Antibody Fv variants against a bacterial DUF503 protein

The target is a bacterial DUF503 domain-containing protein, or possibly one domain of it: MAARVGLMTVELYIGGCRSLKEKRQVLHSLMTRLRNEFNLAIAEVDHHDKHQRACLAIACVGNRTEHVNRMLDIVLERLAVETRISLIESQIELL

The starting antibody Fv is: VH: EVTLKESGPALVKPTQTLTLTCTFSGFSLSTAFIGVGWIRQPPGKALEWLANIYYNDKKYYNPSLKNRLTISKDTSKNQVVLTMTNMDPVDTATYYCARLYLSIISVWGQGTMVTVSS VL: DIQMTQSPSSLSASVGDRVTITCLASEDIIGLLAWYQQKPGKAPKLLIYAASKLESGVPSRFSGSGSGTDYTLTISSLQPEDFATYYCQQKSLGLFTFGGGTKVEIK

Folding the sequences together gives this model.
Amino acid sequence: MAARVGLMTVELYIGGCRSLKEKRQVLHSLMTRLRNEFNLAIAEVDHHDKHQRACLAIACVGNRTEHVNRMLDIVLERLAVETRISLIESQIELL
Amino acid sequence: EVTLKESGPALVKPTQTLTLTCTFSGFSLSTAFIGVGWIRQPPGKALEWLANIYYNDKKYYNPSLKNRLTISKDTSKNQVVLTMTNMDPVDTATYYCARLYLSIISVWGQGTMVTVSS
Amino acid sequence: DIQMTQSPSSLSASVGDRVTITCLASEDIIGLLAWYQQKPGKAPKLLIYAASKLESGVPSRFSGSGSGTDYTLTISSLQPEDFATYYCQQKSLGLFTFGGGTKVEIK
């Protein structure tokens, strides 16, 4: 029995965002939708004091490395087409 | 304006190696999530994906052709090179290079026809 | 690997007709599907990405829908310039897959 865990960190830009309150609304909506669409854990882990930047940590589990990589790749693609955000960079680490 | 252009031989003999160069402008392969891919289309047939290379040098190959394909980039020259070994008449096709944003093929080159025959 | 089954392989239609093209994935692709238009002798052109988002400059008569494994491209009122071959495409684990194509011809 082998469990695989993947961790993806994503650096985001939130264009046109003018306040931390607005940023939190955008991120809350995004993270809620991602949790509903995928079996994953997600949290903001950096840039809490910046209204146009965020770093999200996204984790998923599976029984095969290919499955974990596929899920995280799909999540990255979903982030790339979100209207209010832009991807700056990402990293995937298999634990 | 984003453009890509394929260059290479129009005629290749069976067993020879095909080398195609994609020269592009209007974007950089140093930009995150950007890549260049190669797709071919035999006359009258469907599109077939060949290989991708991304800004971080990650490479992906069509599994049915993996042993025959090599992709590389020169970011400073805005070029991507595809090499395909052991060419056969069934490989006769139009070869396209294209700009990628992750999985999205956003801009295509005009294509170059490669004929493989004796 | 994910297989993409595109149907029909061809259809004949008149200007003004509503045209529907279907793409079926062998596994859930979670709305990450693109549609391309290719006219004879030309390179393909992106129409729709993320199942339903129109690329800039694409006429609003084109629409995409679907989720899970079932996806549809619709042309609400076919125009003379829409006679072409249409392809769907997805990516899994870095590997791209195209549908077999649908040729839309003049009736």

The site combines a helical face of the target, including R70, I74, L76, E77 and V81, with a strand running from L87 to S90. At the start, VH F33 lies against the strand, VH S103 and VL K91 meet E77, and other VL residues line the helix from N69 to V81.

Numbering is sequential along each chain. Antibody residues carry VH or VL, and unprefixed residues belong to the target. All structures and outcomes here are computed predictions, plausible but unverified by measurement. Each candidate is made from the current lead, initially the starting Fv.

Problem: Can I order VH S103G without worrying about losing binding?

Solution: No, predicted binding drops sharply. This CDR-H3 serine hydrogen-bonds to E77 through both its side chain and its backbone. Glycine removes the hydroxyl and may loosen the loop, which could explain why the variant has no reliably modelled complex.

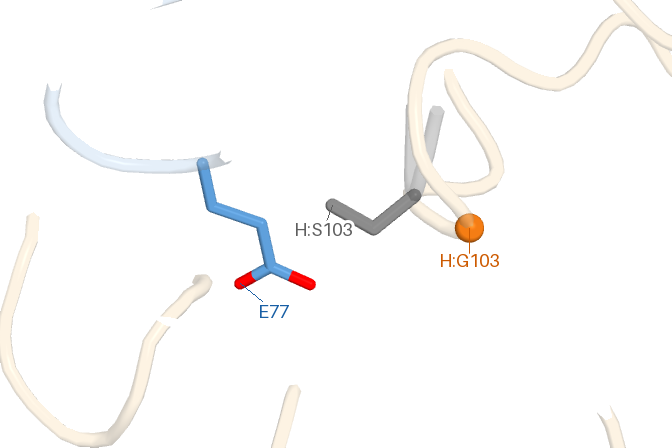
VH S103G beside E77, with the old side chain in gray, the new residue in orange and the target in blue. In every panel, a dashed line is a polar contact in that particular model; a bond that most other predictions lack is treated as absent in the text.

Problem: Does VH L102F favour binding or disfavour it?

Solution: Neither, the prediction suggests, so the lead is unchanged. The CDR-H3 leucine rests on L76 and E77, and phenylalanine also reaches A80 and L87. However, VH F33 loses L76, VL L32 loses I74, and the VL D28 backbone loses its hydrogen bond to R70. The gains and losses may cancel.

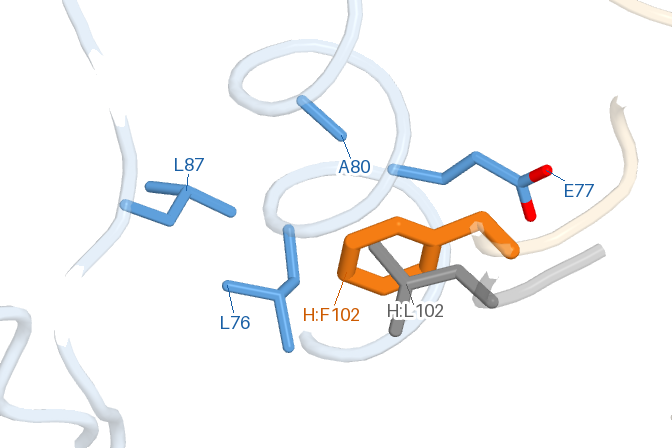
VH L102F with target L76, E77, A80 and L87.

Problem: Does VH F33Y with VH L102Y leave the antibody binding better or worse than the current lead?

Solution: Far worse, as modelled. In the lead, VH F33 in CDR-H1 covers L76 and the strand, while VH L102 sits on the helix. The variant cannot be placed with confidence. Tyrosine hydroxyls may be costly to bury here, but neither mutation can be blamed individually.

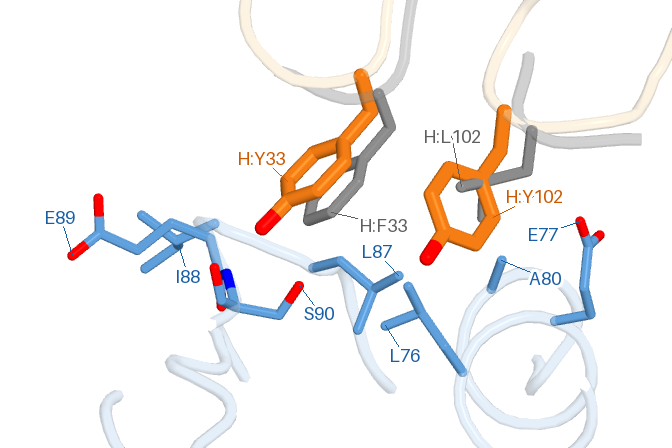
VH F33Y and VH L102Y laid onto the earlier design's pose, with target L76, E77, A80 and L87 to S90.

Problem: Does the VL L93T variant show enhanced affinity over the current lead?

Solution: No, its predicted affinity is diminished. The CDR-L3 leucine lies against N69 and R70, whereas threonine only grazes R70. Even polar residues offer carbon surface for packing, and threonine seems too short to use it.

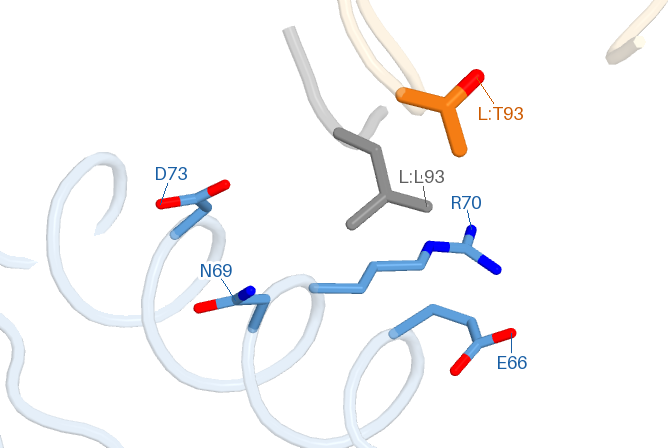
VL L93T with target E66, N69, R70 and D73.

Problem: Can I order VH F33V with VL S92W and expect to keep binding?

Solution: No, computed binding falls steeply, and no dependable pose emerges. Valine removes the ring that covers the strand, and tryptophan puts bulk where serine hydrogen-bonds to R70. Either change, or both, could be responsible.

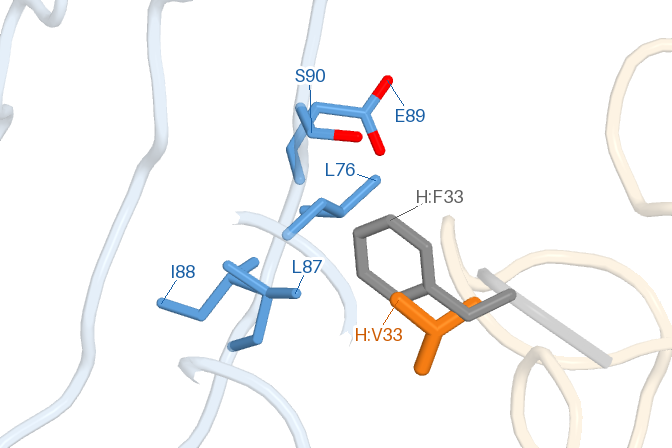
VH F33V with target L76 and L87 to S90.

Problem: Does VL S92D favour binding or disfavour it?

Solution: It is predicted to favour it, and this candidate becomes the lead. The CDR-L3 serine's hydrogen bond to R70 gives way to a salt bridge and packing with the same arginine. Pairing opposite charges apparently outweighs the loss of the VL D28 backbone bond to R70.

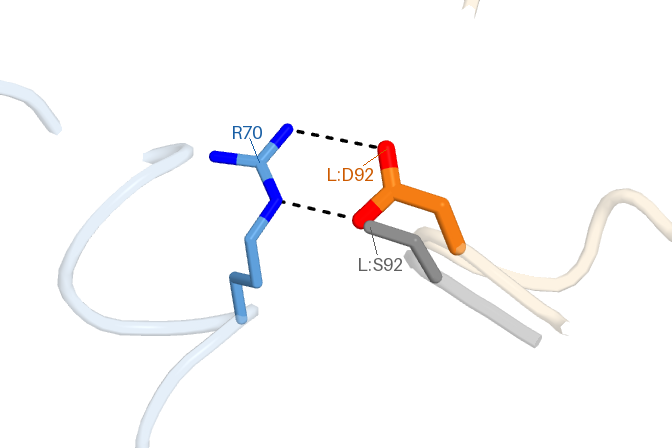
VL S92D with target R70.

Problem: Does VH S103D leave binding better or worse than in the current lead?

Solution: Much worse, by prediction. The serine's hydrogen bonds to E77 are exchanged for a complex too uncertain to interpret. A charged aspartate side chain cannot donate as the hydroxyl does, and it probably repels the glutamate.

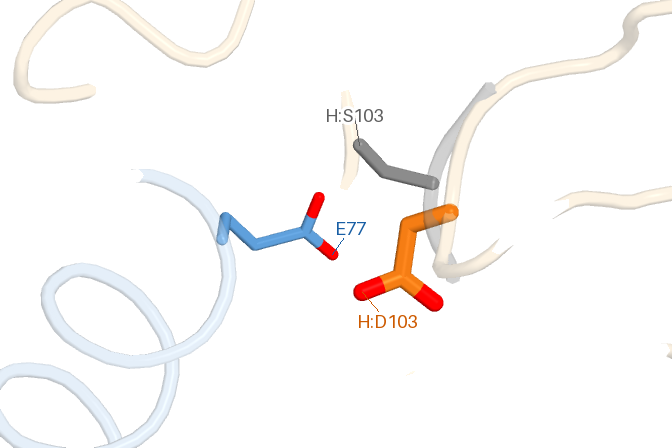
VH S103D laid onto the earlier design's pose, beside target E77.

Problem: Does the variant with VH S103W and VL I30M show enhanced affinity over the current lead?

Solution: No, modelled affinity is greatly diminished. In the lead, VH S103 bonds to E77, while VL I30 in CDR-L1 touches I74 and bonds to R78 through its backbone. The variant has no trustworthy placement. The other mutations at VH 103 cast suspicion on tryptophan, but methionine's effect is not isolated.

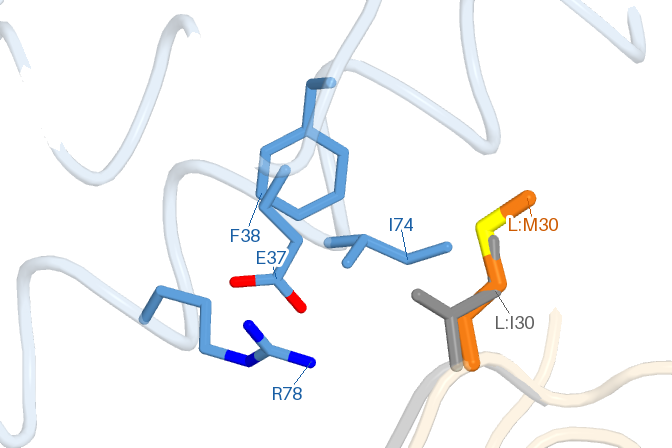
VL I30M laid onto the earlier design's pose, with target E37, F38, I74 and R78.

Problem: Can I order VH S103V without risking binding?

Solution: No, a large loss is expected. Valine is fairly small, yet it too yields no convincing pose. It lacks the hydroxyl that serine offers E77, which suggests that modest size alone is not enough here.

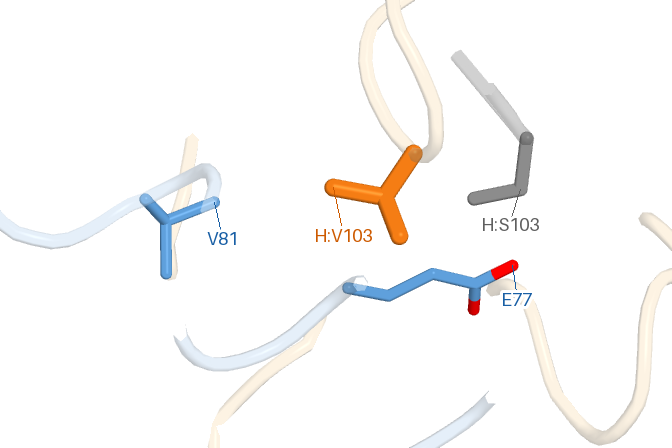
VH S103V with target E77 and V81.

Problem: Do VH A32N and VL L32N together favour binding or disfavour it?

Solution: They favour it in the prediction, and both join VL S92D in the lead. VH A32 only brushes I88, whereas asparagine hydrogen-bonds to that residue's backbone. VL L32 contacts I74 and E77, and its replacement keeps only E77. The new bond to the strand is a plausible cause, but the mutations are not tested apart.

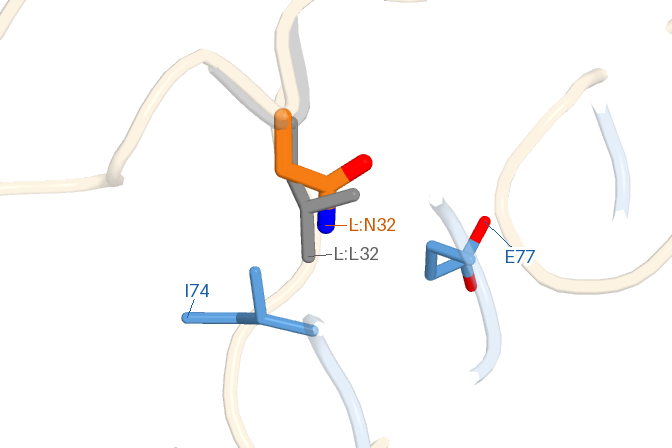
VL L32N with target I74 and E77.

Problem: Is binding better or worse with VH F33N than in the current lead?

Solution: Far worse, as computed. Phenylalanine spreads across L76, L87, I88, E89 and S90, while asparagine scarcely reaches L87 and S90. A small polar amide seems a poor substitute for that broad, nonpolar face.

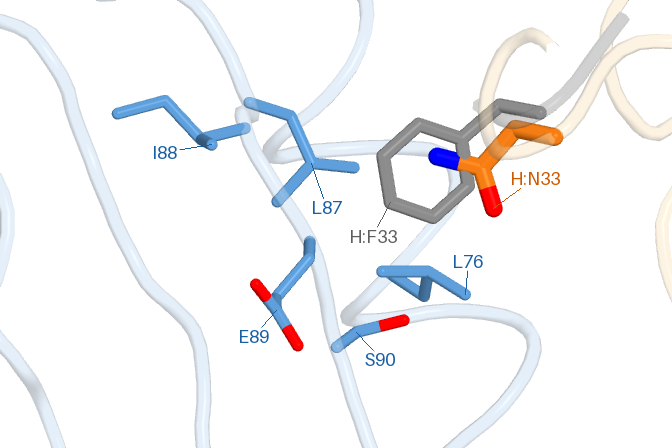
VH F33N with target L76 and L87 to S90.

Problem: Does combining VH S103R with VL Y49Q enhance affinity over the current lead?

Solution: No, predicted affinity is much diminished. Arginine keeps the backbone bond to E77 and lies against it, but the side-chain hydrogen bond is gone and no salt bridge replaces it. Glutamine at framework position VL 49 touches V81, as tyrosine does. Elsewhere, VL D28 regains its backbone bond to R70, while VL I30 loses F38 and VL L93 loses N69. Losing the serine is a likely cause, though the glutamine may contribute.

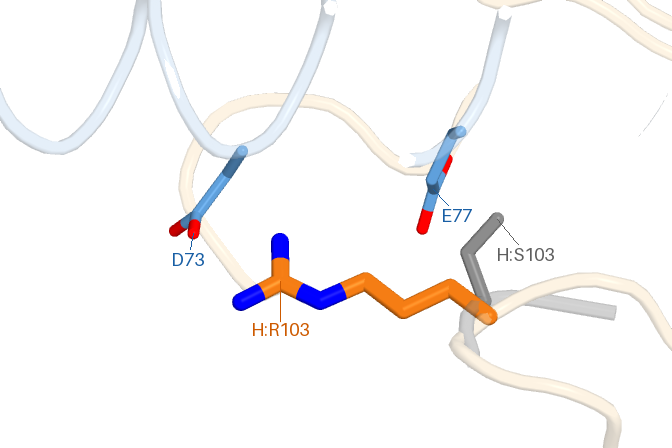
VH S103R with target D73 and E77.

Problem: Can I order VL L93G without worrying about weaker binding?

Solution: No, binding is expected to drop. In the current lead the leucine contacts E66, N69 and R70, while glycine makes no lasting contact. As with threonine, the likely cost is lost reach to the helix.

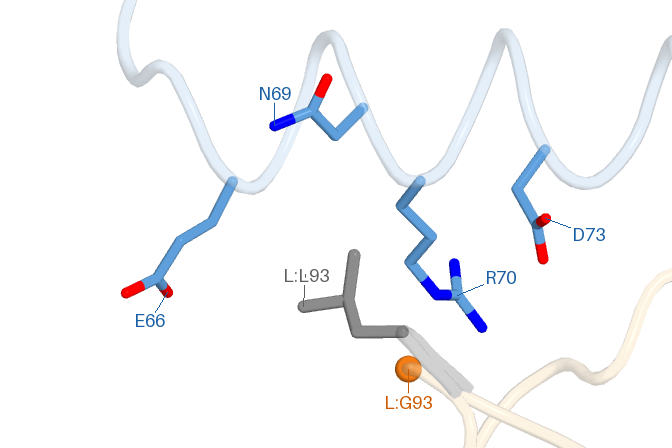
VL L93G with target E66, N69, R70 and D73.

Problem: Does VH F33L favour binding or disfavour it?

Solution: It disfavours it in the model. Of the patch that phenylalanine covers, leucine retains only L87. VH Y101 gains a hydrogen bond to the A80 backbone, apparently too little to compensate. Hydrophobic character alone does not seem to replace the ring's shape.

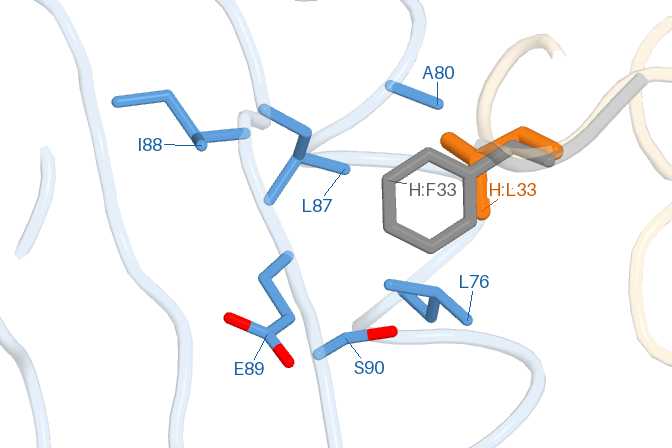
VH F33L with target L76, A80 and L87 to S90.

Problem: Does VL I30Y leave the antibody binding better or worse than the current lead?

Solution: Better, by prediction, and the mutation is kept. Tyrosine preserves isoleucine's contacts with F38 and I74 and its backbone bond to R78, and it also reaches M71. The larger side chain probably covers this hydrophobic patch more fully.

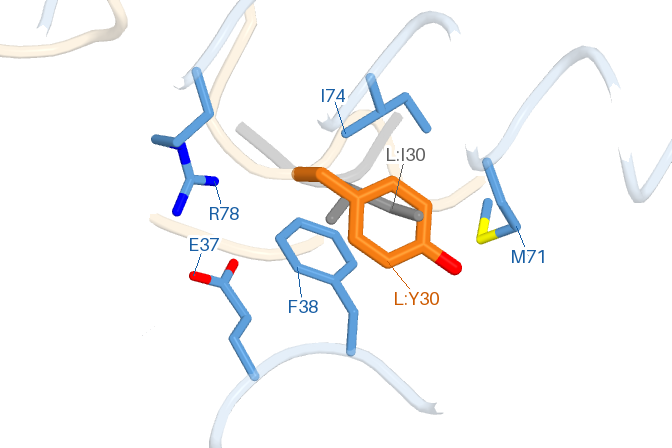
VL I30Y with target E37, F38, M71, I74 and R78.

The best design overall carries VH A32N, VL I30Y, VL L32N and VL S92D. Its interface is modelled with confidence, and it is predicted to bind far better than the start.

Its sequence is: VH: EVTLKESGPALVKPTQTLTLTCTFSGFSLSTNFIGVGWIRQPPGKALEWLANIYYNDKKYYNPSLKNRLTISKDTSKNQVVLTMTNMDPVDTATYYCARLYLSIISVWGQGTMVTVSS VL: DIQMTQSPSSLSASVGDRVTITCLASEDIYGNLAWYQQKPGKAPKLLIYAASKLESGVPSRFSGSGSGTDYTLTISSLQPEDFATYYCQQKDLGLFTFGGGTKVEIK

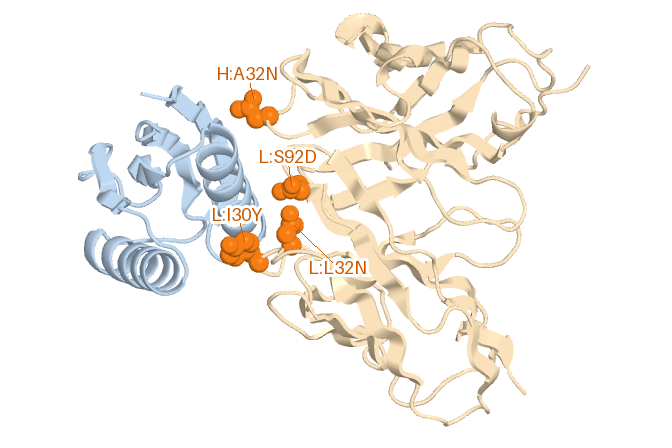
The whole final complex, with the target pale blue, the antibody pale orange and side chains that differ from the start as orange spheres.

Against this target, the predictions favour a precise polar contact at E77 with packing on either side. E77 is best served by the small hydroxyl of VH S103, accompanied by a salt bridge from VL K91. L76 and the strand favour phenylalanine at VH 33. Around R70, the preference is for an acidic side chain at VL 92 and leucine's reach at VL 93, while the F38, M71 and I74 patch suits tyrosine at VL 30. Asparagines at VH 32 and VL 32 are favoured as a pair. VH Y101, VH L102, VL Y49, VL A50 and VL K53 complete the packing along the helix.

The predictions argue against replacing VH S103, whether with glycine or a hydrophobic, charged or bulky residue, and against shrinking VH F33 or VL L93. Extra bulk at VH 102 brings no expected gain, so any added contact is best weighed against what its neighbours lose.